Target, an integrase DNA-binding domain-containing protein from Nitrosomonas: MLTDITVRQAKAKIQPYKISDSSGLYLLVKTTGKYWRMDYRFVGKRKTLTIGVYPAASLINARKKRDQARELLLKDIDPSLFTPP

Starting design, a 93-residue minibinder: SAPRRRQRAKQRLFDRMARLKARAERRGRPRRARRIGRLGDDFYDALERLAAEDGVSLDDNFQNFSDDQIRRAFAIADRFARRLDRIMADPSS

Predicted complex (target, then binder):
Amino acid sequence: MLTDITVRQAKAKIQPYKISDSSGLYLLVKTTGKYWRMDYRFVGKRKTLTIGVYPAASLINARKKRDQARELLLKDIDPSLFTPP
Amino acid sequence: SAPRRRQRAKQRLFDRMARLKARAERRGRPRRARRIGRLGDDFYDALERLAAEDGVSLDDNFQNFSDDQIRRAFAIADRFARRLDRIMADPSS
Repeated sequence: MLTDITVRQAKAKIQPYKISDSSGLYLLVKTTGKYWRMDYRFVGKRKTLTIGVYPAASLINARKKRDQARELLLKDIDPSLFTPP
Repeated sequence: SAPRRRQRAKQRLFDRMARLKARAERRGRPRRARRIGRLGDDFYDALERLAAEDGVSLDDNFQNFSDDQIRRAFAIADRFARRLDRIMADPSS
């Protein structure tokens, strides 16, 4: 589980790295910024959803969007259909 | 093994970027350091796109990559190594 402090204080490394929250949500820490993403499976394939960019998207907002995407997955709808790449 | 060799090759390029970025910072070349950092992000993104083409993940350290994907990953690493060389050769950065 992430905290607001961990998200704020995460520092970039030359190799981008992930810090996991839950239910497939994670923070991808890159030199250019901190990006909210969600890993999921759809029709037997592993996929990644782009959720938003910290700090414009807060931890609470990223979790809300993750939960919304999970609701679509329960209905067998690929959440990537509503989010541009 | 081949998967471990490929993981070490990727890590060697990131390690080289890290050393050269730190050197650029120590020598008062912040523009060069930023270019190396962006190059690291771009290299990761290129590998991530390659993995996504076949529904595999970089998290598995190339264990699920086909022989073709492995060959293409080496080609990507070579291209980014050449881009790093160009950054280091540029006296204005």

The site lay on the target's strands and adjoining loops. In the binder's first helix, F14 rested against target I14, Q15 and P16, while M17 and A18 met target I14. In its second helix, D41 hydrogen-bonded to target T31 and T32, Y44 lay against target P16 and L28, and D45 and E48 formed salt bridges with target K30 and R37, respectively. In a binder loop, D59 paired with target K18 and D60 with target R46.

All structures were predicted, and every binding outcome was computed from them rather than measured. Each variant was made from the best design so far and compared with it. Residues below belong to the binder unless marked as the target's.

The first variant combined A18H and G37N. A18 had rested on target I14, and G37 had grazed target I14 and T31. Computationally, this binder bound far less favorably than the starting design. It could not be placed reliably on the target. Both changes enlarged very small residues, so crowding was one possible cause.

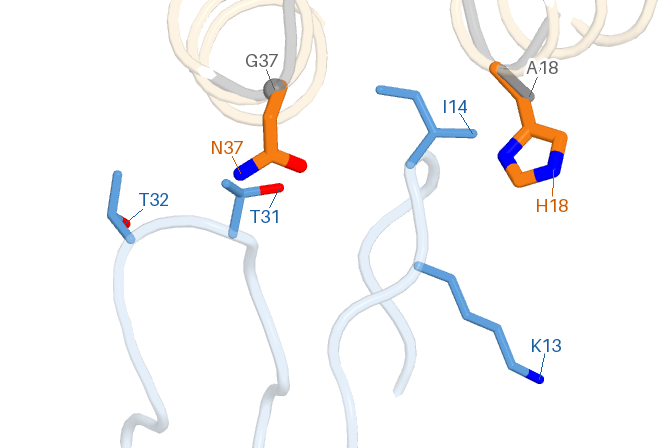
G37N and A18H overlaid on the earlier pose near target K13, I14, T31 and T32, with old side chains gray, new ones orange and target residues blue. In every panel, a dashed line is a polar contact in that particular model; the text goes by what most predictions agree on, which may be fewer bonds.

F14W and D60L altered the ring covering target I14, Q15 and P16 and the acid paired with target R46. Given these changes, the model expected diminished binding. W14 reached the same three residues, but L60 only brushed target Q15, and D59 lost its salt bridge to target K18. Losing two charge pairs may have contributed, as may the larger ring.

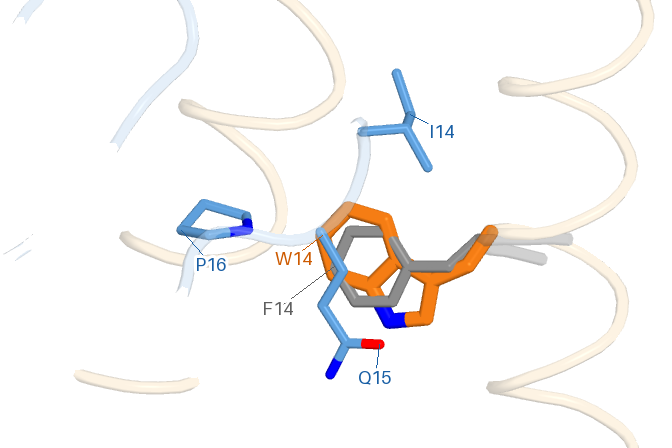
F14W with target I14, Q15 and P16.

M17I and R38Y replaced a methionine lying against target I14 and an arginine at the edge of target T31 and T32. The predicted complex was much less stable, with no well-defined binding position. Isoleucine branches close to the backbone and may have fitted less well than flexible methionine, though the tyrosine could equally have been responsible.

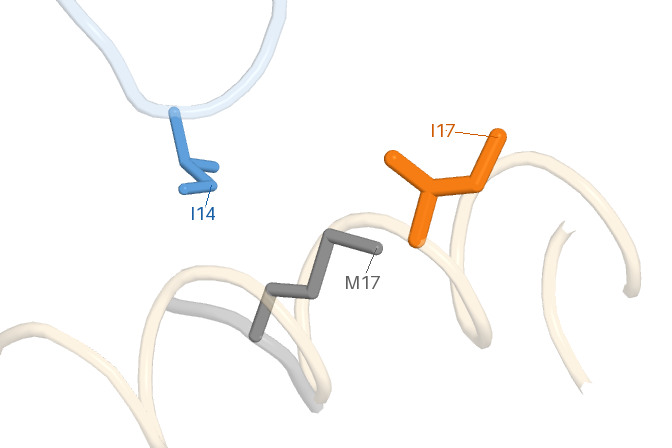
M17I overlaid on the earlier pose beside target I14.

The next variant carried M17E, K21L and D45I. M17 and, more faintly, K21 had touched target I14, while D45 had paired with target K30. Binding was modelled as likely to be far looser, and the placement was uncertain. A charge facing a hydrophobic side chain and an isoleucine facing a lysine would both be poor chemical matches.

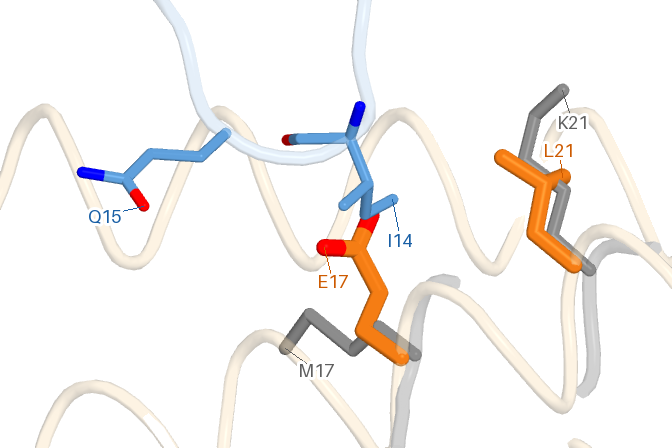
M17E and K21L overlaid on the earlier pose near target I14 and Q15.

Q11R and I36Y changed two peripheral residues, in light contact with target Q15 and I14, respectively. In the prediction, the pair seemed to hurt binding severely. No dependable arrangement emerged, and the slight original contacts did not explain so large an effect.

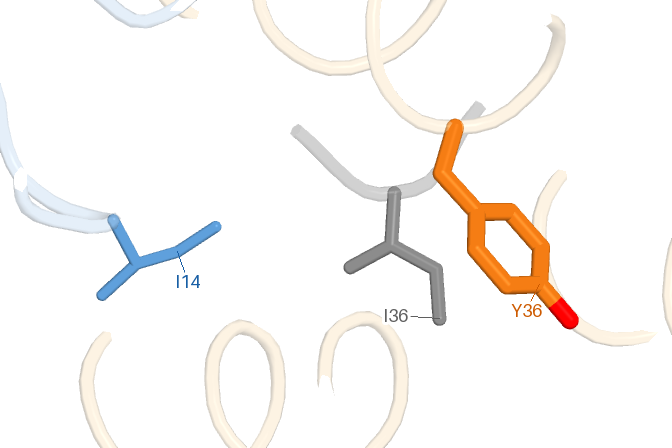
I36Y overlaid on the earlier pose beside target I14.

R38Q, Y44W and D59R were assessed together. R38 had skimmed target T31 and T32, Y44 had covered target P16 and L28, and D59 had paired with target K18 while lying near the like-charged target D39. Predicted binding was much weaker, and the docking was unresolved. Arginine would repel the lysine that aspartate had attracted, and tryptophan may have been too large for the tyrosine's place.

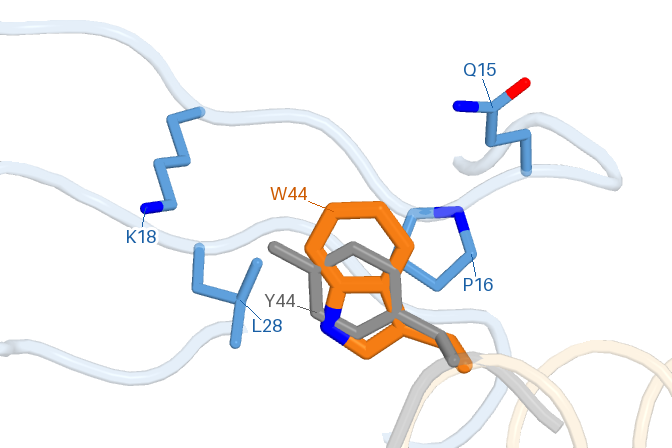
Y44W with target Q15, P16, K18 and L28.

K10R and F14V changed a lysine grazing target Q15 and the ring spanning target I14 to P16. Computationally, this variant compared very unfavorably with the best design so far. R10 behaved much like the lysine, and D41 gained a hydrogen bond to target T31, but V14 reached only target Q15. Valine was probably too short to cover the loop.

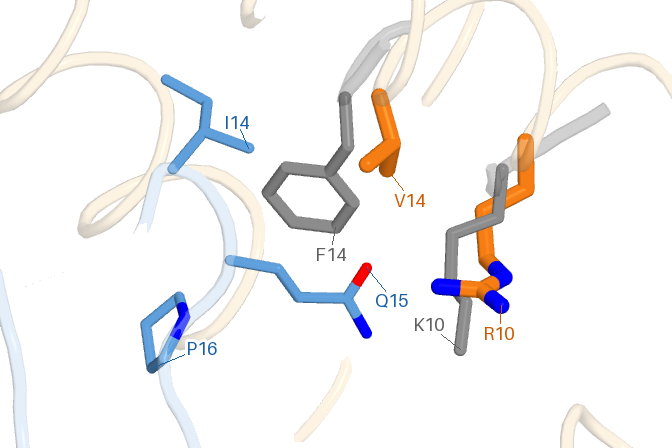
F14V and K10R with target I14, Q15 and P16.

F14P and D41Q replaced that same ring and the aspartate that lay against target K30 and T31 and hydrogen-bonded to target T31 and T32. The model expected greatly diminished binding and found no convincing placement. Proline removes the aromatic surface and tends to disrupt helices, while glutamine is longer than aspartate and uncharged, so either could have done the damage.

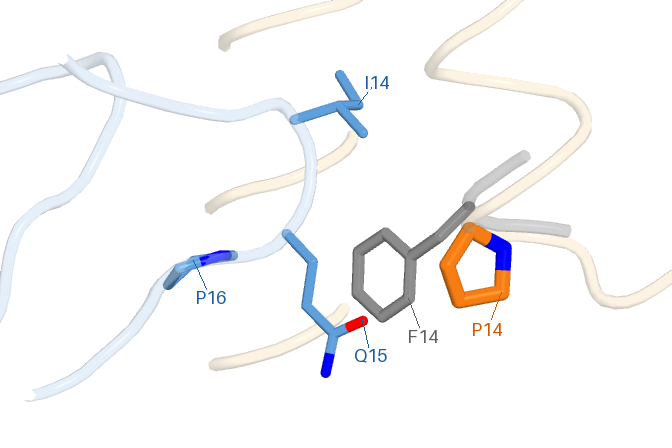
F14P overlaid on the earlier pose near target I14, Q15 and P16.

K10N and F14Y again changed the lysine near target Q15 and the phenylalanine over target I14 to P16. Following these changes, the predicted complex was more stable, and the variant became the best design so far. N10 made no lasting contact, and Y14 rested on target I14 and Q15. Tyrosine kept a similar ring, and shedding a positive charge may have suited this basic site, but the contacts did not explain the gain. Both changes were carried forward.

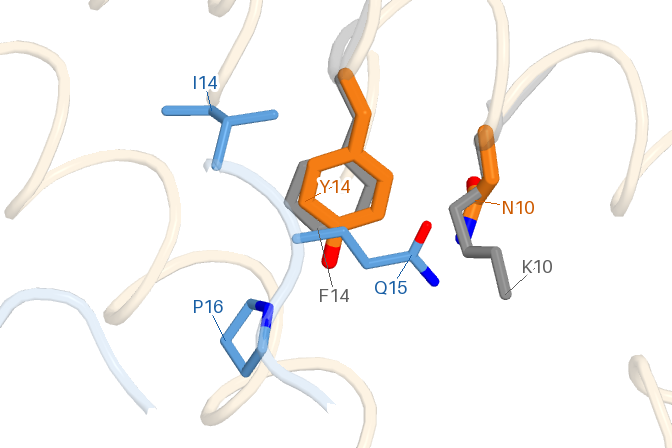
F14Y and K10N with target I14, Q15 and P16.

K21E and D41Q altered the lysine bordering target I14 and the aspartate bonded to target T31 and T32. The modelled binder was likely much looser than the best design so far. E21 still grazed target I14, but the binder shifted. Q41 hydrogen-bonded to the backbone of target K13, I14 and T31 and lay against target P16 and T31. Y14 and A18 lost target I14, and G37 lost a backbone hydrogen bond to target T31. The longer side chain at 41 may have found new partners at the expense of the surrounding fit.

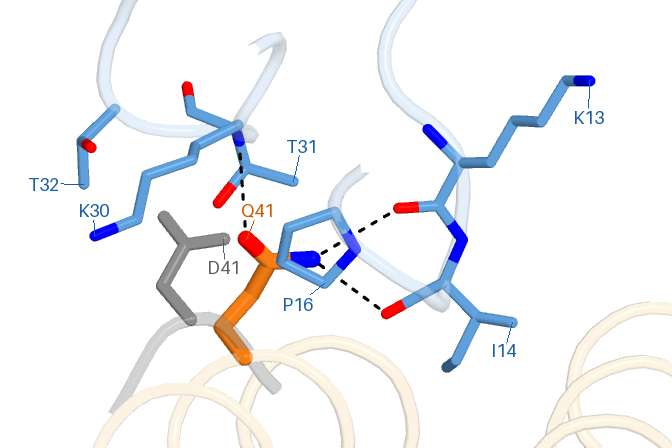
D41Q with target K13, I14, P16, K30, T31 and T32.

Q11L and I36K revisited the residues lightly touching target Q15 and I14. These changes seemed very harmful to predicted binding, leaving the binder's position undetermined. I36 may have helped hold the binder's helices together, although the target contacts offered no explanation.

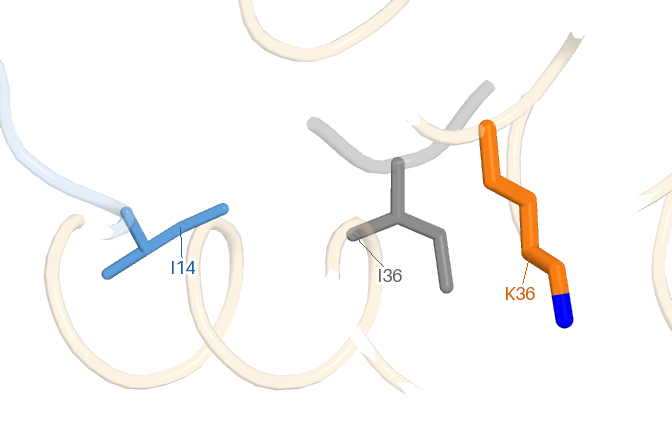
I36K overlaid on the earlier pose beside target I14.

In the variant with K21N and E48L, the old residues had grazed target I14 and formed a salt bridge with target R37, respectively. Its computed binding was far weaker, with no trustworthy docking. Leucine cannot pair with arginine, which offered a plausible reason, though asparagine might also have weakened the first helix.

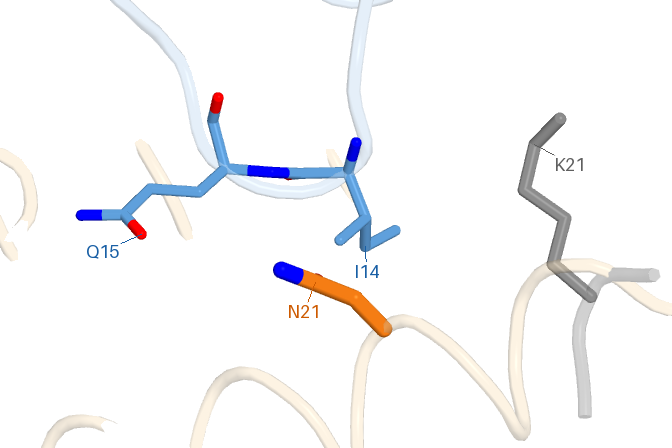
K21N overlaid on the earlier pose near target I14 and Q15.

R6M, V56Q and S57I changed one first-helix residue and two loop residues, none in steady contact with the target. Computationally, this binder bound more favorably and became the best design so far. M6 remained out of contact and Q56 brushed target R46, while I57 settled against target D39, R46 and K47. G55 gained a backbone-to-backbone hydrogen bond with target R46, and Y14 also reached target P16. D59 lost both its salt bridge to target K18 and its proximity to target D39. Isoleucine may have helped seat the loop against the strands, using the nonpolar stems of charged side chains, but its contribution was not isolated. All three changes were kept.

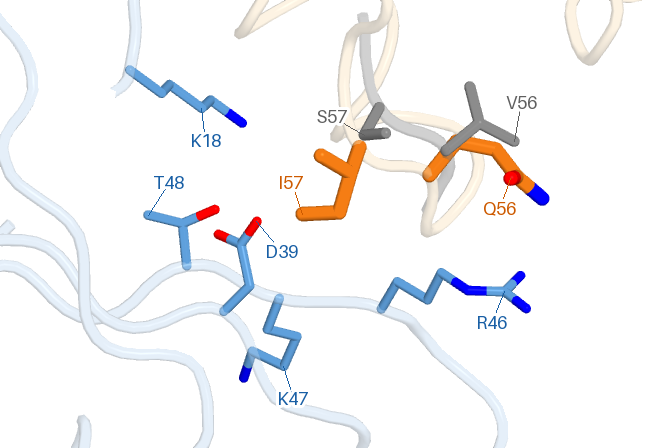
S57I and V56Q with target K18, D39, R46, K47 and T48.

G37T and G55D replaced two glycines whose backbones hydrogen-bonded to target T31 and R46, respectively. Given this pair, the model expected sharply diminished binding. D55 kept its backbone bond and added a salt bridge with target K45, and L58 gained a backbone hydrogen bond to target K18. However, T37 now lay against target T31 without the hydrogen bond, and D41 lost a bond to target T32. Threonine may have obstructed the helix's close approach, or the loop may have needed glycine's flexibility.

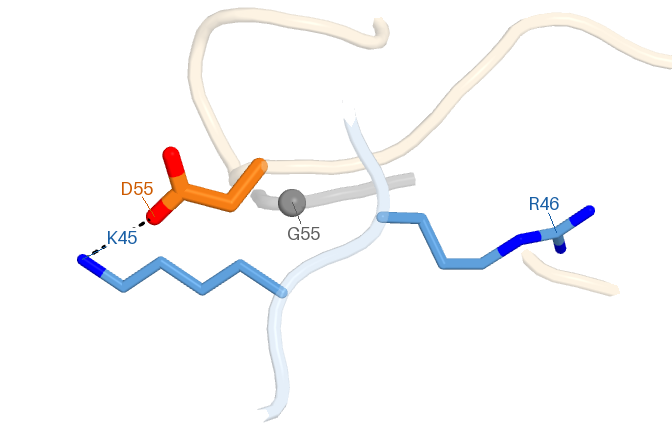
G55D with target K45 and R46.

A18L, E48D and Q56E changed residues that had rested on target I14, paired with target R37 and brushed target R46, respectively. The predicted complex was about equally stable, and the changes were not kept. L18 and D48 preserved their predecessors' contacts, E56 formed a salt bridge with target R46, and L58 gained a backbone hydrogen bond to target K18. Position 18 apparently had room for leucine, and the added bonds either mattered little or offset small losses.

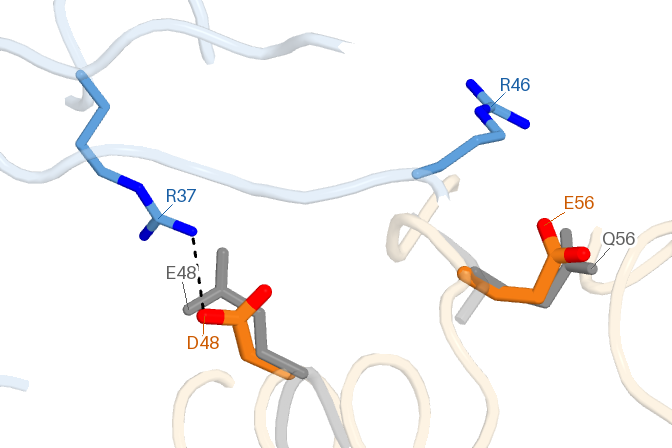
E48D and Q56E with target R37 and R46.

M17Q and D41Q replaced the methionine against target I14 and the aspartate bonded to target T31 and T32. Modelled binding was likely far looser, and no placement was reliable. A polar amide would suit the target's isoleucine poorly, and glutamine at 41 had now accompanied a large predicted loss with three different partners.

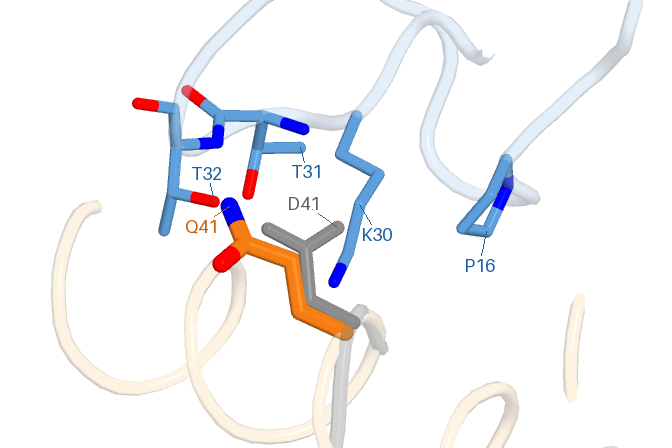
D41Q overlaid on the earlier pose near target P16, K30, T31 and T32.

Y14W and I36S changed the ring over target I14 to P16 and the isoleucine at the margin of target I14. Together they seemed to hurt predicted binding badly. W14 retained all three contacts, while S36 made no lasting one. These small differences did not account for the loss, though tryptophan's bulk or poorer packing within the binder might have.

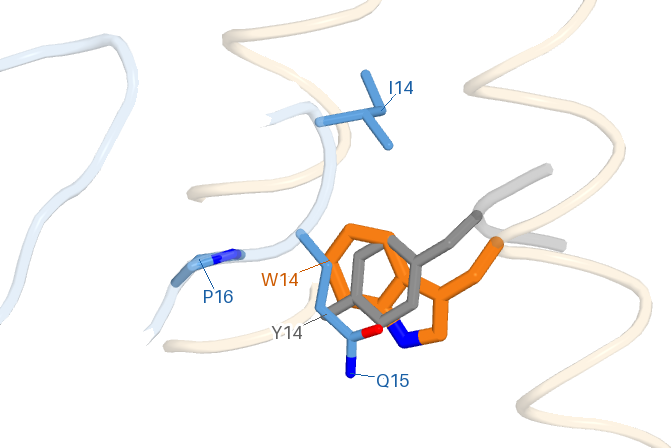
Y14W with target I14, Q15 and P16.

Y14Q and D41Y were assessed next, replacing the ring on target I14 to P16 and the hydrogen-bonding aspartate at target T31 and T32. Predicted binding was far weaker, and the complex was poorly defined. Glutamine offered no aromatic face, and tyrosine probably could not reproduce the short aspartate's bonds to the target backbone.

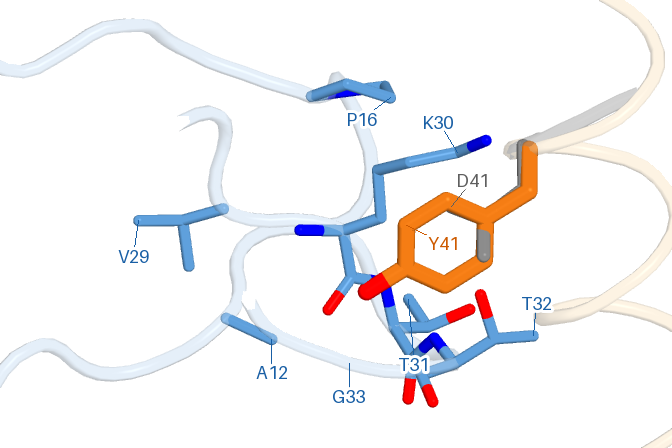
D41Y overlaid on the earlier pose near target P16, K30, T31 and T32.

A18I, D45V and G55P changed residues that had met target I14, paired with target K30 and bonded to the backbone of target R46, respectively. Computationally, the binder compared very unfavorably with the best design so far and had no clear docking position. Valine removed the charge facing the lysine, and proline restricts the backbone and lacks an amide hydrogen. Isoleucine may also have fitted the helix less well than leucine had.

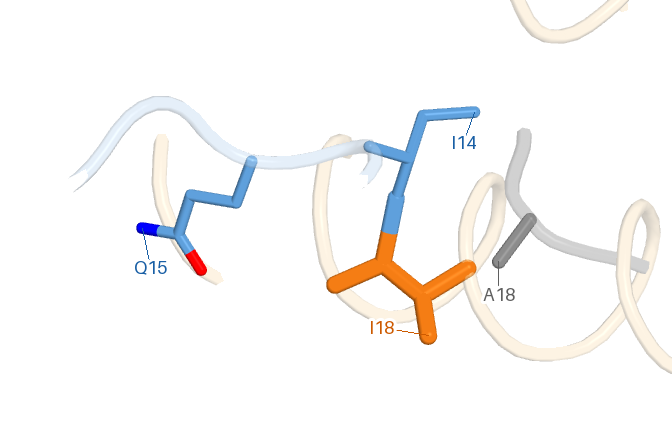
A18I with target I14 and Q15.

The best design overall carried R6M, K10N, F14Y, V56Q and S57I. It was predicted to bind far better than the starting design, and its interface was modelled with confidence.

Final design: SAPRRMQRANQRLYDRMARLKARAERRGRPRRARRIGRLGDDFYDALERLAAEDGQILDDNFQNFSDDQIRRAFAIADRFARRLDRIMADPSS

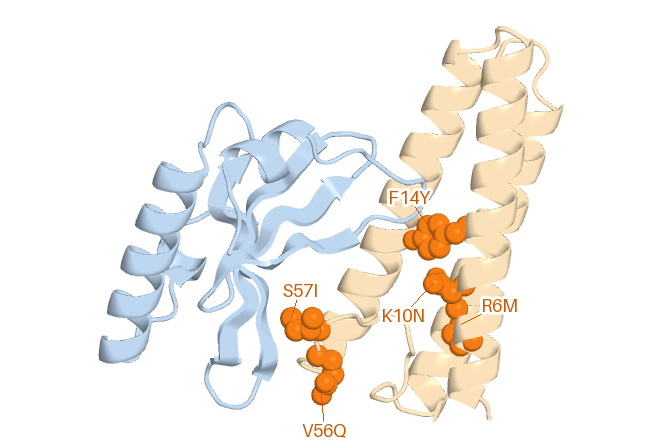
The final complex, with the target pale blue, the binder pale orange and side chains that differ from the start as orange spheres.

Because changes always came in groups, the preferences at individual positions remained inferences. Over target I14 to P16, the predictions favored a six-membered aromatic ring at binder position 14, tyrosine in the best design, supported by M17 and by alanine or leucine at 18. Y44 covered target P16 and L28. At target T31 and T32, they favored glycine at 37 and a short, hydrogen-bonding aspartate at 41. Acids at 45 and 48 matched target K30 and R37, with either aspartate or glutamate tolerated at 48. Along the strands, the favored loop had G55 bonded to the backbone of target R46 and a hydrophobic I57 against target D39, R46 and K47.

The predictions disfavored variants with tryptophan or a nonaromatic residue at 14, longer side chains at 41, hydrophobic replacements for the acids at 45 and 48, or substitutions of either glycine. Every variant that altered M17, K21 or I36 also fared poorly, although the last two hardly touched the target. Variants with extra salt bridges brought no predicted gain, so the modelled preference was for preserving the close fit at both target loops while adding nonpolar contact along the strands.